# A nanobody meets a death-on-curing toxin

The starting design is a nanobody that sits against a largely helical face of its target, a death-on-curing family toxin from a type II toxin-antitoxin system of Negativicutes. Every structure and binding outcome here is computed, not measured.

Target: MNYITLAMALEKHEYIIQVSGGLHGIVPDNQQHLESLLLFVQDDVYYPSFIEKLAFLTYMITKDHIFIDGNKRTAIAIGAYFMAINDYDDLIPRYMAEMENYVVWAMENRINRDDLIEKIGFIILDVEETEEFTLRIINKISDN

Starting binder: EVQLVESGGGLVQAGGSLRLSCVASGITISNDLMAWYRQPPGNERDWVATIRGDSTKYADSVKGRFTVSRDNAKNTLYLQMNSLEPEDTATYYCWDFDPFIWGQGTLVTVSS

In silico complex, binder last:
């Protein structure tokens, strides 16, 4: 399994900001945090599958305010890059399309990491969501 | 403004060749990750090829017939398509893996 390095993650964020605009750079003291996330994801005891590793990266980069701007978009882009270097290229369009809302819902605390793991499971296995999952997410995003 | 502009599509007979171009503006194409995807009429987008630095990968359906390359001096990504088949008929897109940036694509039609 091929992993995202710190250099790759920083380059992807700079690219995203160059493309979409916004403030460059990493929040003070968060470079060490990003390094830790990129190391921890490699641990097969806590993250035994590609699904769990991809979900961890997508969720934590979105939630942890690593960058001054573009955290949601960068999380998706880093996730897509992780898929590409591990030969999931044909599933990347589905991942990018379906994560657009999920990263917003994660940022808004409407879904948790386990929800994201399950969703990414459907994407990586290239299957439809179960009715139970869909109803659960609808209830979580509709709850006022 | 950042744009990826695809060109070089057209009508070609089966067995023919085309070269597609993707010119980037507002950004510099680097040795980073770029790809070609295609959308057959009435279908979802399919992966075609990925390039990262000097490394290339291809979908099984195009392997041996298509070649992806880039010219950093011209800020341009290429797709050389040989031995074209009717099943290659699609709109072809280049991507920098930003979910918010898509071009119009370039239509390739392969007739029998």
């Amino acid at each position: 399994m091929n992993y995202i390095t710190l250099a790759m993650a920083l380059e992807k964020h700079e690219y995203i900001i160059q493309v979409s605009g916004g403030l460059h750079g990493i929040v003070p003291d968060n470079q060490q945090h990003l390094e830790s996330l990129l190391l921890f994801v490699q641990d097969d005891v806590y993250y035994p599958s590609f699904i769990e590793k991809l979900a961890f990266l997508t969720y934590m980069i979105t939630k942890d305010h690593i960058f001054i701007d573009g955290n949601k978009r960068t999380a998706i882009a880093i996730g897509a890059y992780f898929m590409a270097i591990n030969d999931y290229d044909d599933l990347i369009p589905r991942y990018m399309a379906e994560m657009e809302n999920y990263v917003v819902w994660a940022m808004e605390n409407r879904i948790n990491r386990d929800d994201l793991i399950e969703k990414i499971g459907f994407i990586i296995l290239d299957v439809e969501e179960t009715e139970e999952f869909t109803l659960r997410i609808i209830n979580k995003i509709s709850d006022n | 403004e950042v744009q990826l502009v695809e060109s070089g599509g057209g009508l070609v007979q089966a067995g023919g060749s085309l070269r597609l171009s993707c010119v980037a503006s507002g950004i510099t194409i680097s040795n980073d990750l770029m790809a070609w995807y295609r959308q057959p009429p009435g279908n979802e987008r399919d992966w075609v090829a990925t390039i990262r630095g000097d490394s290339t990968k291809y979908a099984d359906s195009v392997k041996g017939r298509f070649t992806v390359s880039r010219d950093n001096a011209k800020n341009t990504l290429y797709l050389q398509m040989n031995s074209l088949e009717p099943e290659d008929t699609a709109t072809y897109y280049c991507w920098d893996f930003d979910p918010f940036i898509w071009g119009q694509g370039t239509l390739v039609t392969v007739s029998s």

Numbering is sequential along each chain and follows no antibody scheme. The binder's CDR1 lies by target Lys12, Tyr15 and Tyr81, while CDR2 and the framework gather around target Asp89. CDR3 stretches from target Tyr15 and Val19 across to Ile92 and Met96. All substitutions are in the binder, each made on the running best, initially the starting design.

## p.Pro99His

Q: In CDR3, Pro99 rests on target Ile76 and Met96. What does histidine do here?

A: It is predicted to be neutral and is not kept. The pose shifts, and His99 meets target Tyr15 and Val19 and hydrogen-bonds to Gln18. Binder Ile27 and Asp96 lose hold of that tyrosine, perhaps cancelling the gain.

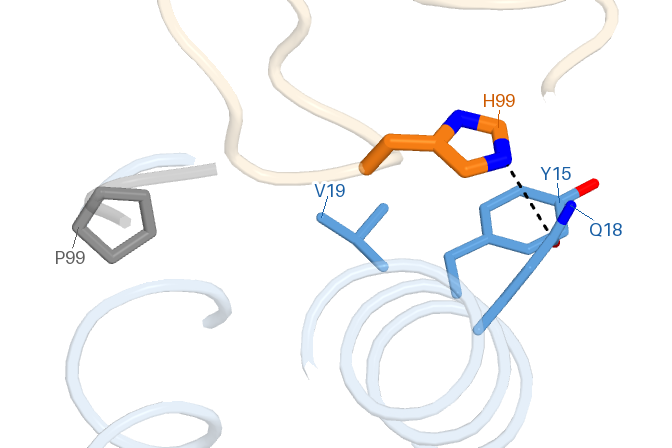
Close-up of p.Pro99His, old binder laid onto the new pose, with the old side chain gray, the new orange, and target Tyr15, Gln18 and Val19 blue. Each close-up shows one of several predicted models, with close polar atoms joined by dashes; some don't hold up in repeat predictions, and the text doesn't count them.

## p.Asp32Leu and p.Leu33Ala

Q: In CDR1, Asp32 forms a salt bridge with target Lys12, and Leu33 lies against target Tyr81 and Ala84. How do leucine and alanine compare?

A: Predicted binding is weaker. The salt bridge disappears, and the short Ala33 reaches only target Tyr81. Either loss could be responsible.

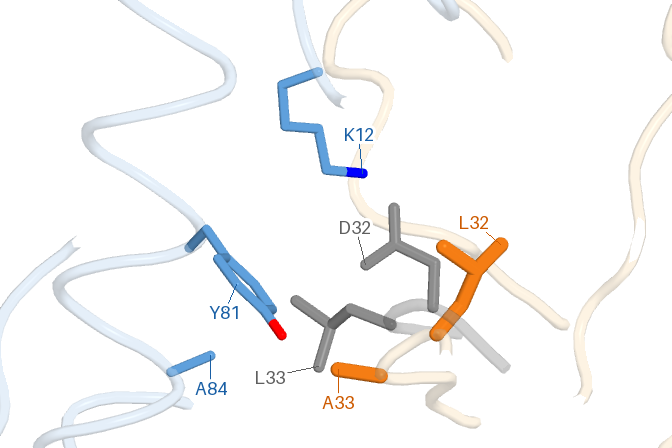
p.Asp32Leu and p.Leu33Ala beside target Lys12, Tyr81 and Ala84.

## p.Leu33Met and p.Phe97Ile

Q: Leu33 touches target Tyr81 and Ala84, and CDR3's Phe97 touches target Ile92. What if they become methionine and isoleucine?

A: The mutant is predicted to bind far worse. Met33 keeps the same partners, but Ile97 moves to target Ala80 and neighbouring CDR3 contacts rearrange. Isoleucine's branch near the backbone may fit poorly, though methionine could share the blame.

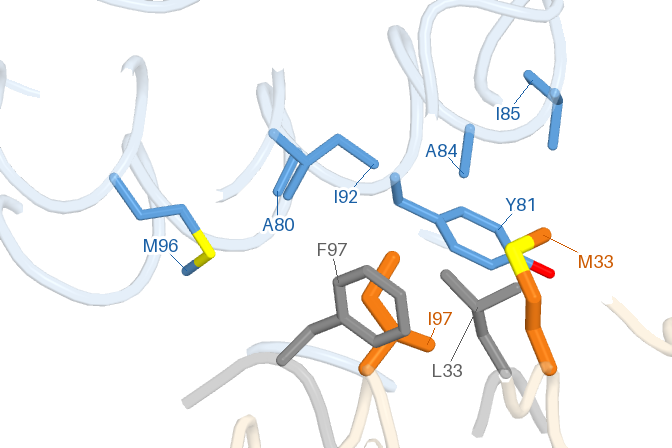
p.Leu33Met and p.Phe97Ile with target Ala80, Tyr81, Ala84 and Ile92.

## p.Phe97Tyr and p.Phe100Trp

Q: Phe97 leans on target Ile92, and Phe100, also in CDR3, on target Arg73 and Glu100. What comes of aromatics that can donate hydrogen bonds?

A: Predicted binding is about the same, so the starting design stays. Tyr97 still meets target Ile92, while Trp100 retains target Arg73 and hydrogen-bonds to Glu100. That bond may merely replace one with water.

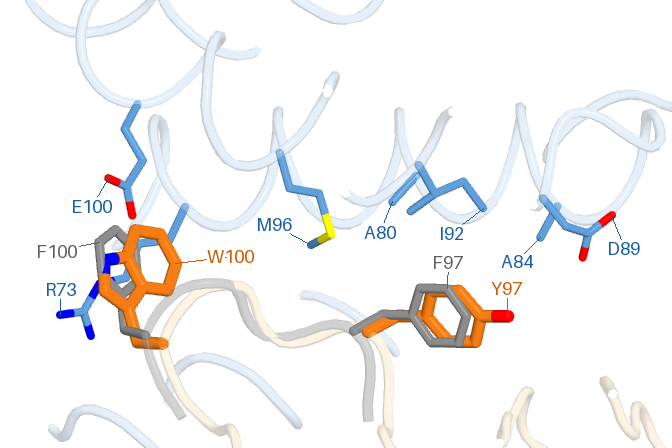
p.Phe97Tyr and p.Phe100Trp near target Arg73, Ile92 and Glu100.

## p.Gly26Glu and p.Arg52Lys

Q: CDR1's Gly26 grazes target Gln18. CDR2's Arg52 hydrogen-bonds to target Tyr81 and rests against Ile85. How do glutamate and lysine fare?

A: Together they are predicted to be neutral, and neither is kept. Glu26 finds no lasting partner, and Lys52 only brushes target Met8, Tyr81 and Ile85. Arginine's hydrogen bond seems dispensable here.

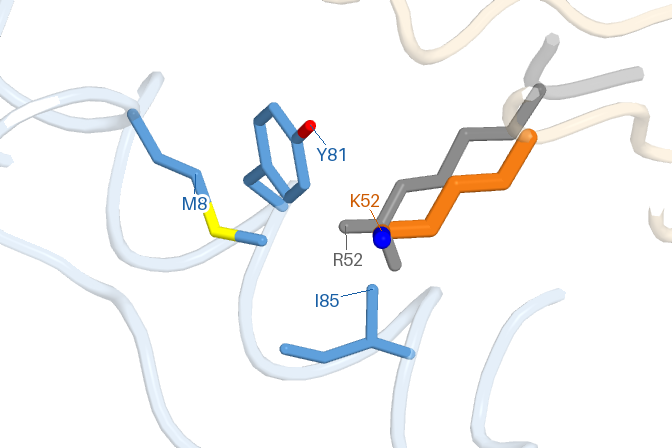
p.Arg52Lys beside target Met8, Tyr81 and Ile85.

## p.Phe97Leu and p.Ile101Phe

Q: Within CDR3, Phe97 contacts target Ile92 and Ile101 contacts target Val19. What happens when the first loses a ring and the second gains one?

A: The pair is predicted to improve binding, and this mutant becomes the running best. Leu97 stays on target Ile92, while Phe101 has no stable contact. The contacts do not explain the gain, and neither substitution can claim it alone.

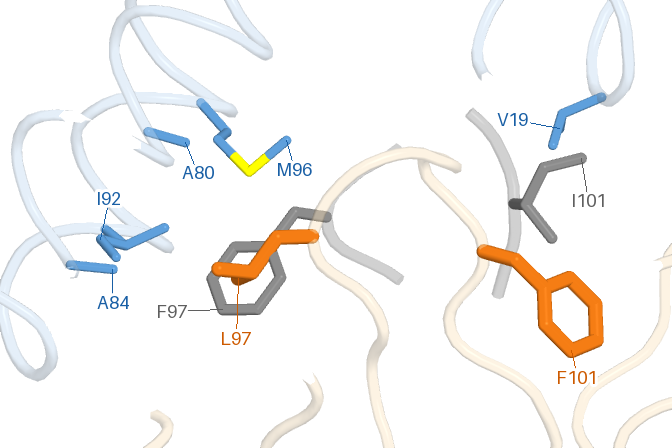
p.Phe97Leu and p.Ile101Phe with target Val19, Ala80 and Ile92.

## p.Lys57Arg and p.Phe100Val

Q: CDR2's Lys57 forms salt bridges with target Asp87 and Asp89 and hydrogen-bonds to the backbone of Ala84. Phe100 now just skims target Ile76. What do arginine and valine bring?

A: They are predicted to impair binding. Arg57 keeps the salt bridges but loses the backbone bond, and Val100 makes no lasting contact. Charge alone may not be enough at position 57.

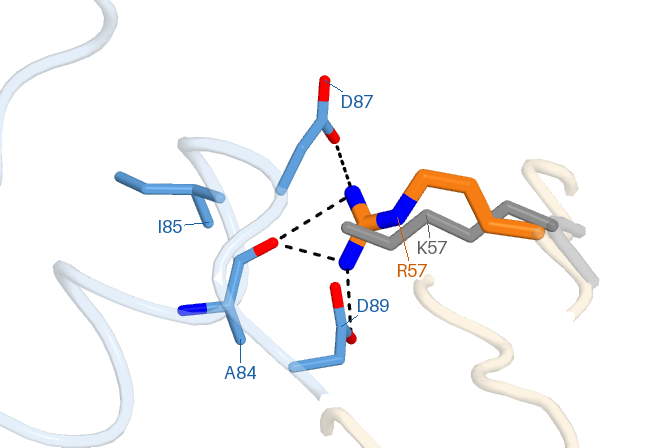
p.Lys57Arg among target Ala84, Asp87 and Asp89.

## p.Leu97Ile and p.Phe100Asp

Q: Leu97 sits on target Ile92, and Phe100 lightly touches target Ile76. Suppose they become isoleucine and aspartate?

A: This mutant is predicted to bind worse. Ile97 shifts to target Lys12, Ala80 and Tyr81. Asp100 forms a salt bridge with target Arg73 but also approaches target Glu100, so repulsion may offset the attraction.

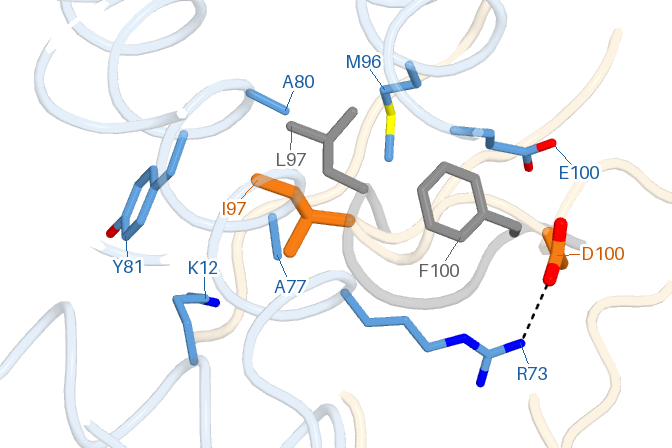
p.Leu97Ile and p.Phe100Asp near target Arg73, Ala80, Tyr81 and Glu100.

## p.Asp96Leu and p.Asp98Trp

Q: Asp96 lies against target Tyr15 and hydrogen-bonds to it, while Asp98 grazes target Tyr15 and Ile16. What if both CDR3 acids turn hydrophobic?

A: Predicted binding is much weaker. Trp98 spreads over target Tyr15, Ile16, Val19, Ser20 and Arg73, but Leu96 disengages, and binder Val2, Ile27 and Leu33 lose contacts. The bulky ring may win its surface at the expense of the surrounding fit.

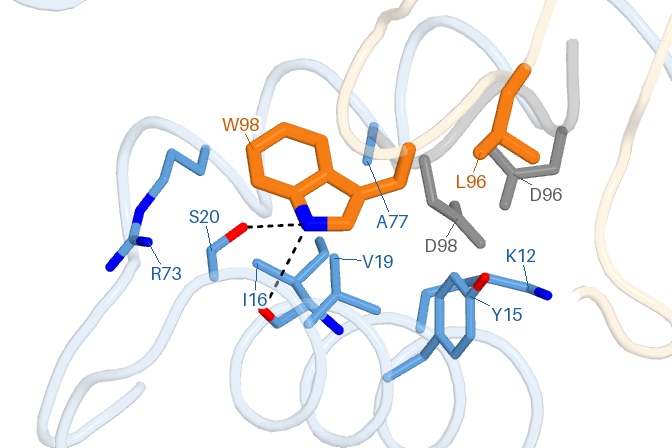
p.Asp96Leu and p.Asp98Trp with target Tyr15, Ile16, Val19, Ser20 and Arg73.

## p.Thr50Ile and p.Leu97Asp

Q: CDR2's Thr50 hydrogen-bonds to target Asp89, and Leu97 touches target Ile92. What follows from making the first nonpolar and the second charged?

A: The pair is predicted to be strongly deleterious. No reliable pose emerges, so the new contacts are unknown. Removing a hydrogen-bonding hydroxyl and pushing a charge into nonpolar surroundings are both plausible costs.

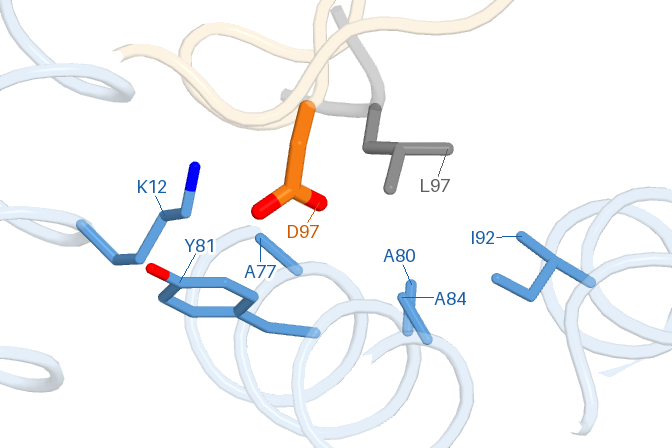
p.Leu97Asp laid onto the earlier design's pose, near target Ala80, Tyr81 and Ile92.

## p.Asp32Asn and p.Leu97Phe

Q: Asp32 pairs with target Lys12, and Leu97 meets target Ile92. What if the acid becomes an amide and phenylalanine returns?

A: These substitutions are predicted to diminish binding. Asn32 rests on target Tyr15 with no salt bridge, and Phe97 retains target Ile92. The lost charge, the larger side chain at 97, or both may account for it.

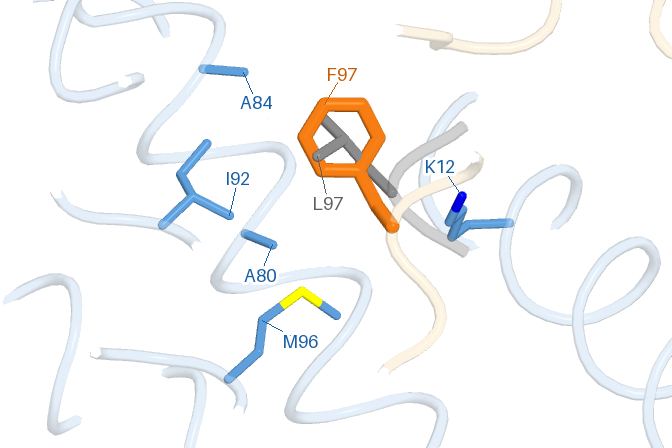
p.Leu97Phe beside target Ala80, Ile92 and Met96.

## p.Thr28Asn and p.Asp98Asn

Q: CDR1's Thr28 has no regular partner, and Asp98 only brushes target Tyr15 and Ile16. How does asparagine do at both?

A: Predicted binding hardly changes, and the running best stands. Asn28 remains free, while Asn98 settles against target Tyr15. Probably neither original side chain contributes much in this pose.

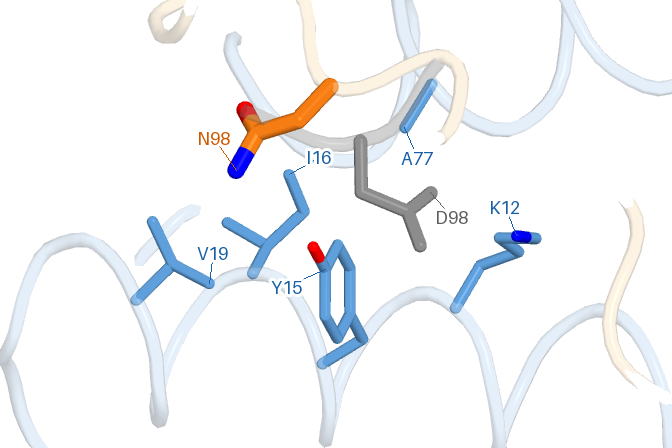
p.Asp98Asn near target Lys12, Tyr15 and Ile16.

## p.Lys57Arg and p.Trp95Phe

Q: Lys57 holds target Asp87, Asp89 and the Ala84 backbone, while CDR3's Trp95 covers target Ile92 and Met96. What about arginine together with a smaller ring?

A: The mutant is predicted to bind much worse. Arg57 again lacks the backbone bond, and Phe95 keeps only target Met96. The drop exceeds that of the earlier Arg57 mutant, suggesting, without isolating it, a role for tryptophan's breadth.

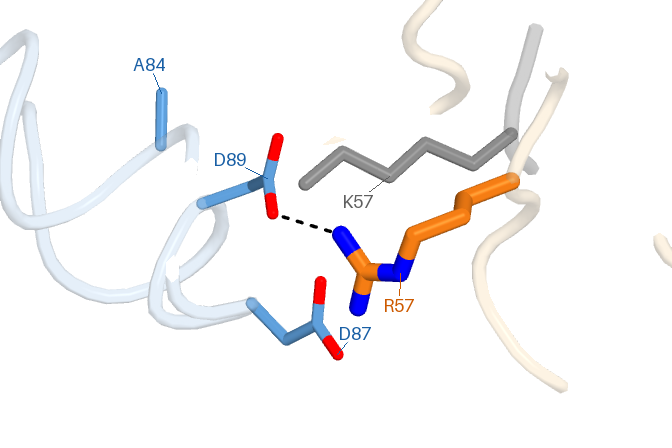
p.Lys57Arg with target Ala84, Asp87 and Asp89.

## p.Arg52Ala

Q: Arg52 lies along target Tyr81 and Ile85, hydrogen-bonding to the tyrosine. What does trimming it to alanine do?

A: It is predicted to impair binding. Ala52 no longer holds the target. Since lysine is tolerated in an earlier mutant, length or positive charge probably matters more than the particular hydrogen bond.

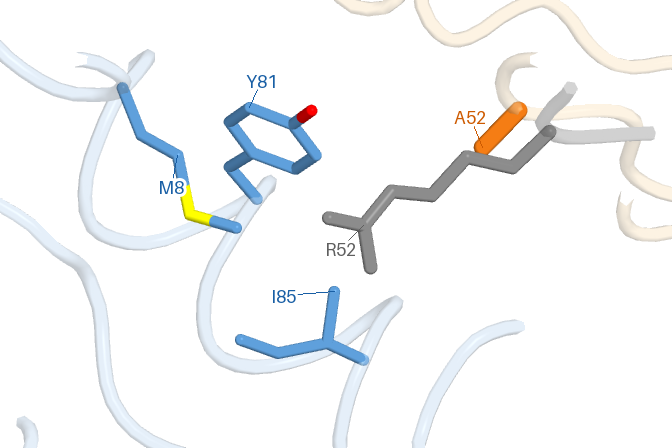
p.Arg52Ala beside target Met8, Tyr81 and Ile85.

## p.Pro99Phe

Q: In the running best, Pro99 has no persistent contact with the target. How does phenylalanine fare in its place?

A: Predicted binding is stronger, and Phe99 joins Leu97 and Phe101 in the running best. The ring lies on target Tyr15 and Val19, while binder Phe100 gains target Ile16 and binder Arg45 gains target Pro93. Some contacts elsewhere are lost. This nonpolar patch may suit phenylalanine better than the more polar histidine, although their backgrounds differ.

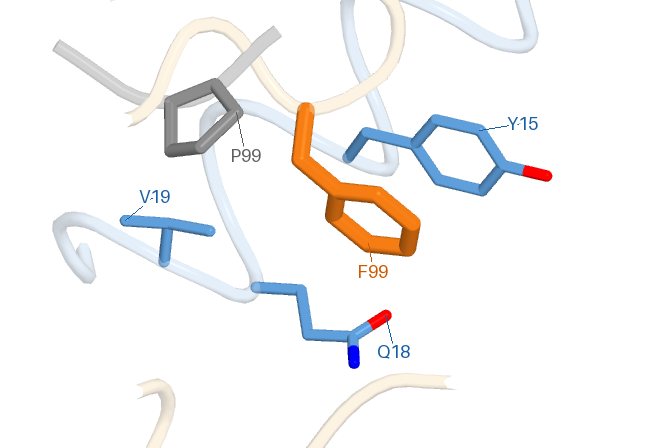
p.Pro99Phe, old binder laid onto the new pose, with target Tyr15, Gln18 and Val19.

## p.Phe99Trp and p.Phe101Ile

Q: Phe99 covers target Tyr15 and Val19, and Phe101 now touches that valine too. What if the first grows to tryptophan and the second reverts to isoleucine?

A: The pair is predicted to boost binding and is carried forward. Trp99 keeps its predecessor's partners and extends to target Gln18, while Ile101 stays on target Val19. The broader ring is a likely contributor, but the reversion may help too.

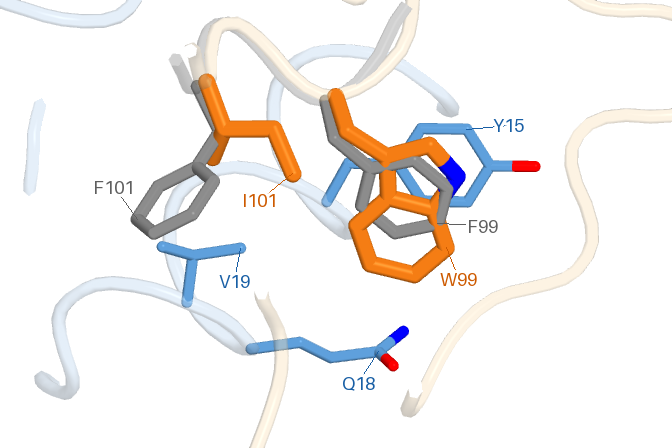
p.Phe99Trp and p.Phe101Ile with target Tyr15, Gln18 and Val19.

## p.Arg52Ile and p.Asp98Glu

Q: Arg52 now only skims target Met8, Tyr81 and Ile85. Asp98 forms a salt bridge with target Lys12, near Glu11, and touches target Tyr15 and Tyr81. How do isoleucine and glutamate compare?

A: They are predicted to diminish binding sharply. Ile52 loses touch, while Glu98 keeps its neighbours and adds a hydrogen bond to target Tyr81. Binder Phe100 lets go of target Arg73, and binder Trp95 of target Pro93. Losing the long, positive side chain may hurt, and the longer acid may displace CDR3.

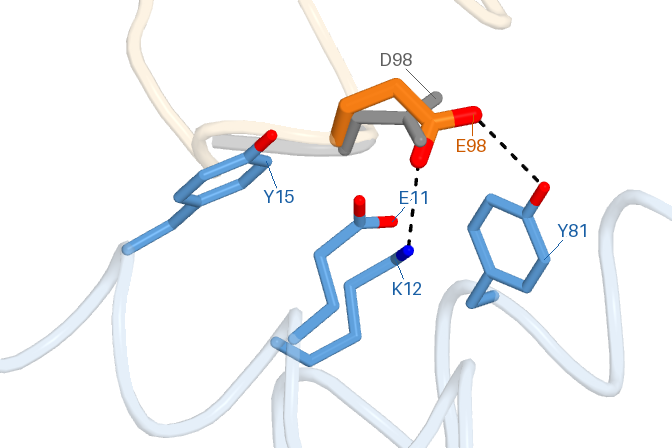
p.Asp98Glu among target Glu11, Lys12, Tyr15 and Tyr81.

## p.Leu97Phe and p.Trp99Phe

Q: Leu97 now rests on target Tyr81, and Trp99 on target Tyr15, Gln18 and Val19. What does phenylalanine do at both?

A: Predicted binding is far weaker. Phe97 touches target Ala80, Tyr81, Ala84 and Ile92, but binder Leu33, Trp95 and Asp98 lose contacts, and Phe99 misses target Gln18. Crowding at 97 and reduced coverage at 99 could both contribute.

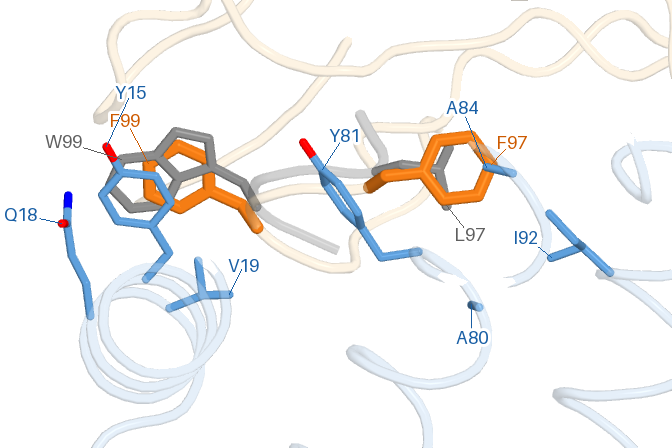
p.Leu97Phe and p.Trp99Phe near target Tyr15, Gln18, Val19, Tyr81 and Ile92.

## The final design and what the target wants

The overall best design: EVQLVESGGGLVQAGGSLRLSCVASGITISNDLMAWYRQPPGNERDWVATIRGDSTKYADSVKGRFTVSRDNAKNTLYLQMNSLEPEDTATYYCWDLDWFIWGQGTLVTVSS

It differs from the start only by p.Phe97Leu and p.Pro99Trp, yet is predicted to bind far better, with a confidently modelled interface.

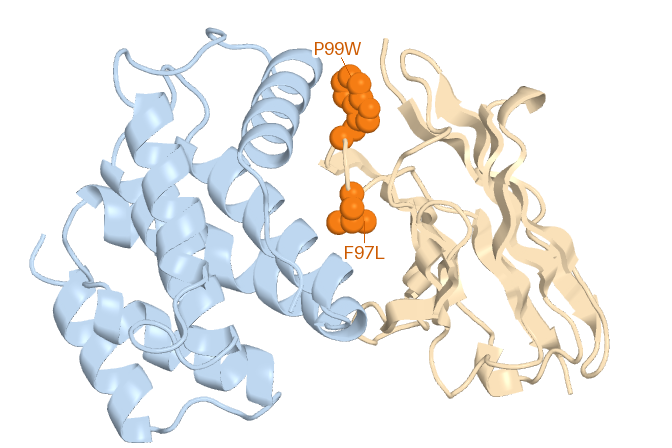
The final complex, target pale blue and binder pale orange, with binder Leu97 and Trp99 as orange spheres.

The predictions favor a largely hydrophobic CDR3 against the target's helices. They prefer a large aromatic at binder position 99, over target Tyr15, Gln18 and Val19. Leucine appears best suited to position 97, and tryptophan to position 95 over target Pro93 and Met96, though both judgments rest on paired substitutions. In the final model, binder Phe100 nestles among target Ile16, Arg73, Ile76, Ala77 and Met96.

Around target Asp87 and Asp89, the predictions favor keeping polar partners: binder Lys57 and Thr50, supported by framework Tyr37 and Trp47. They also favor a long, positive side chain at binder position 52 and, less certainly, retaining binder Asp32, Leu33 and Asp96, with a short polar residue at 98.

Alanine at binder position 52 is disfavored on its own. The paired mutants also argue against isoleucine at 52, arginine at 57, isoleucine or aspartate at 97, and small side chains at 100. Extra contacts are not enough: a substitution that adds them locally can still accompany weaker predicted binding when its neighbours lose theirs.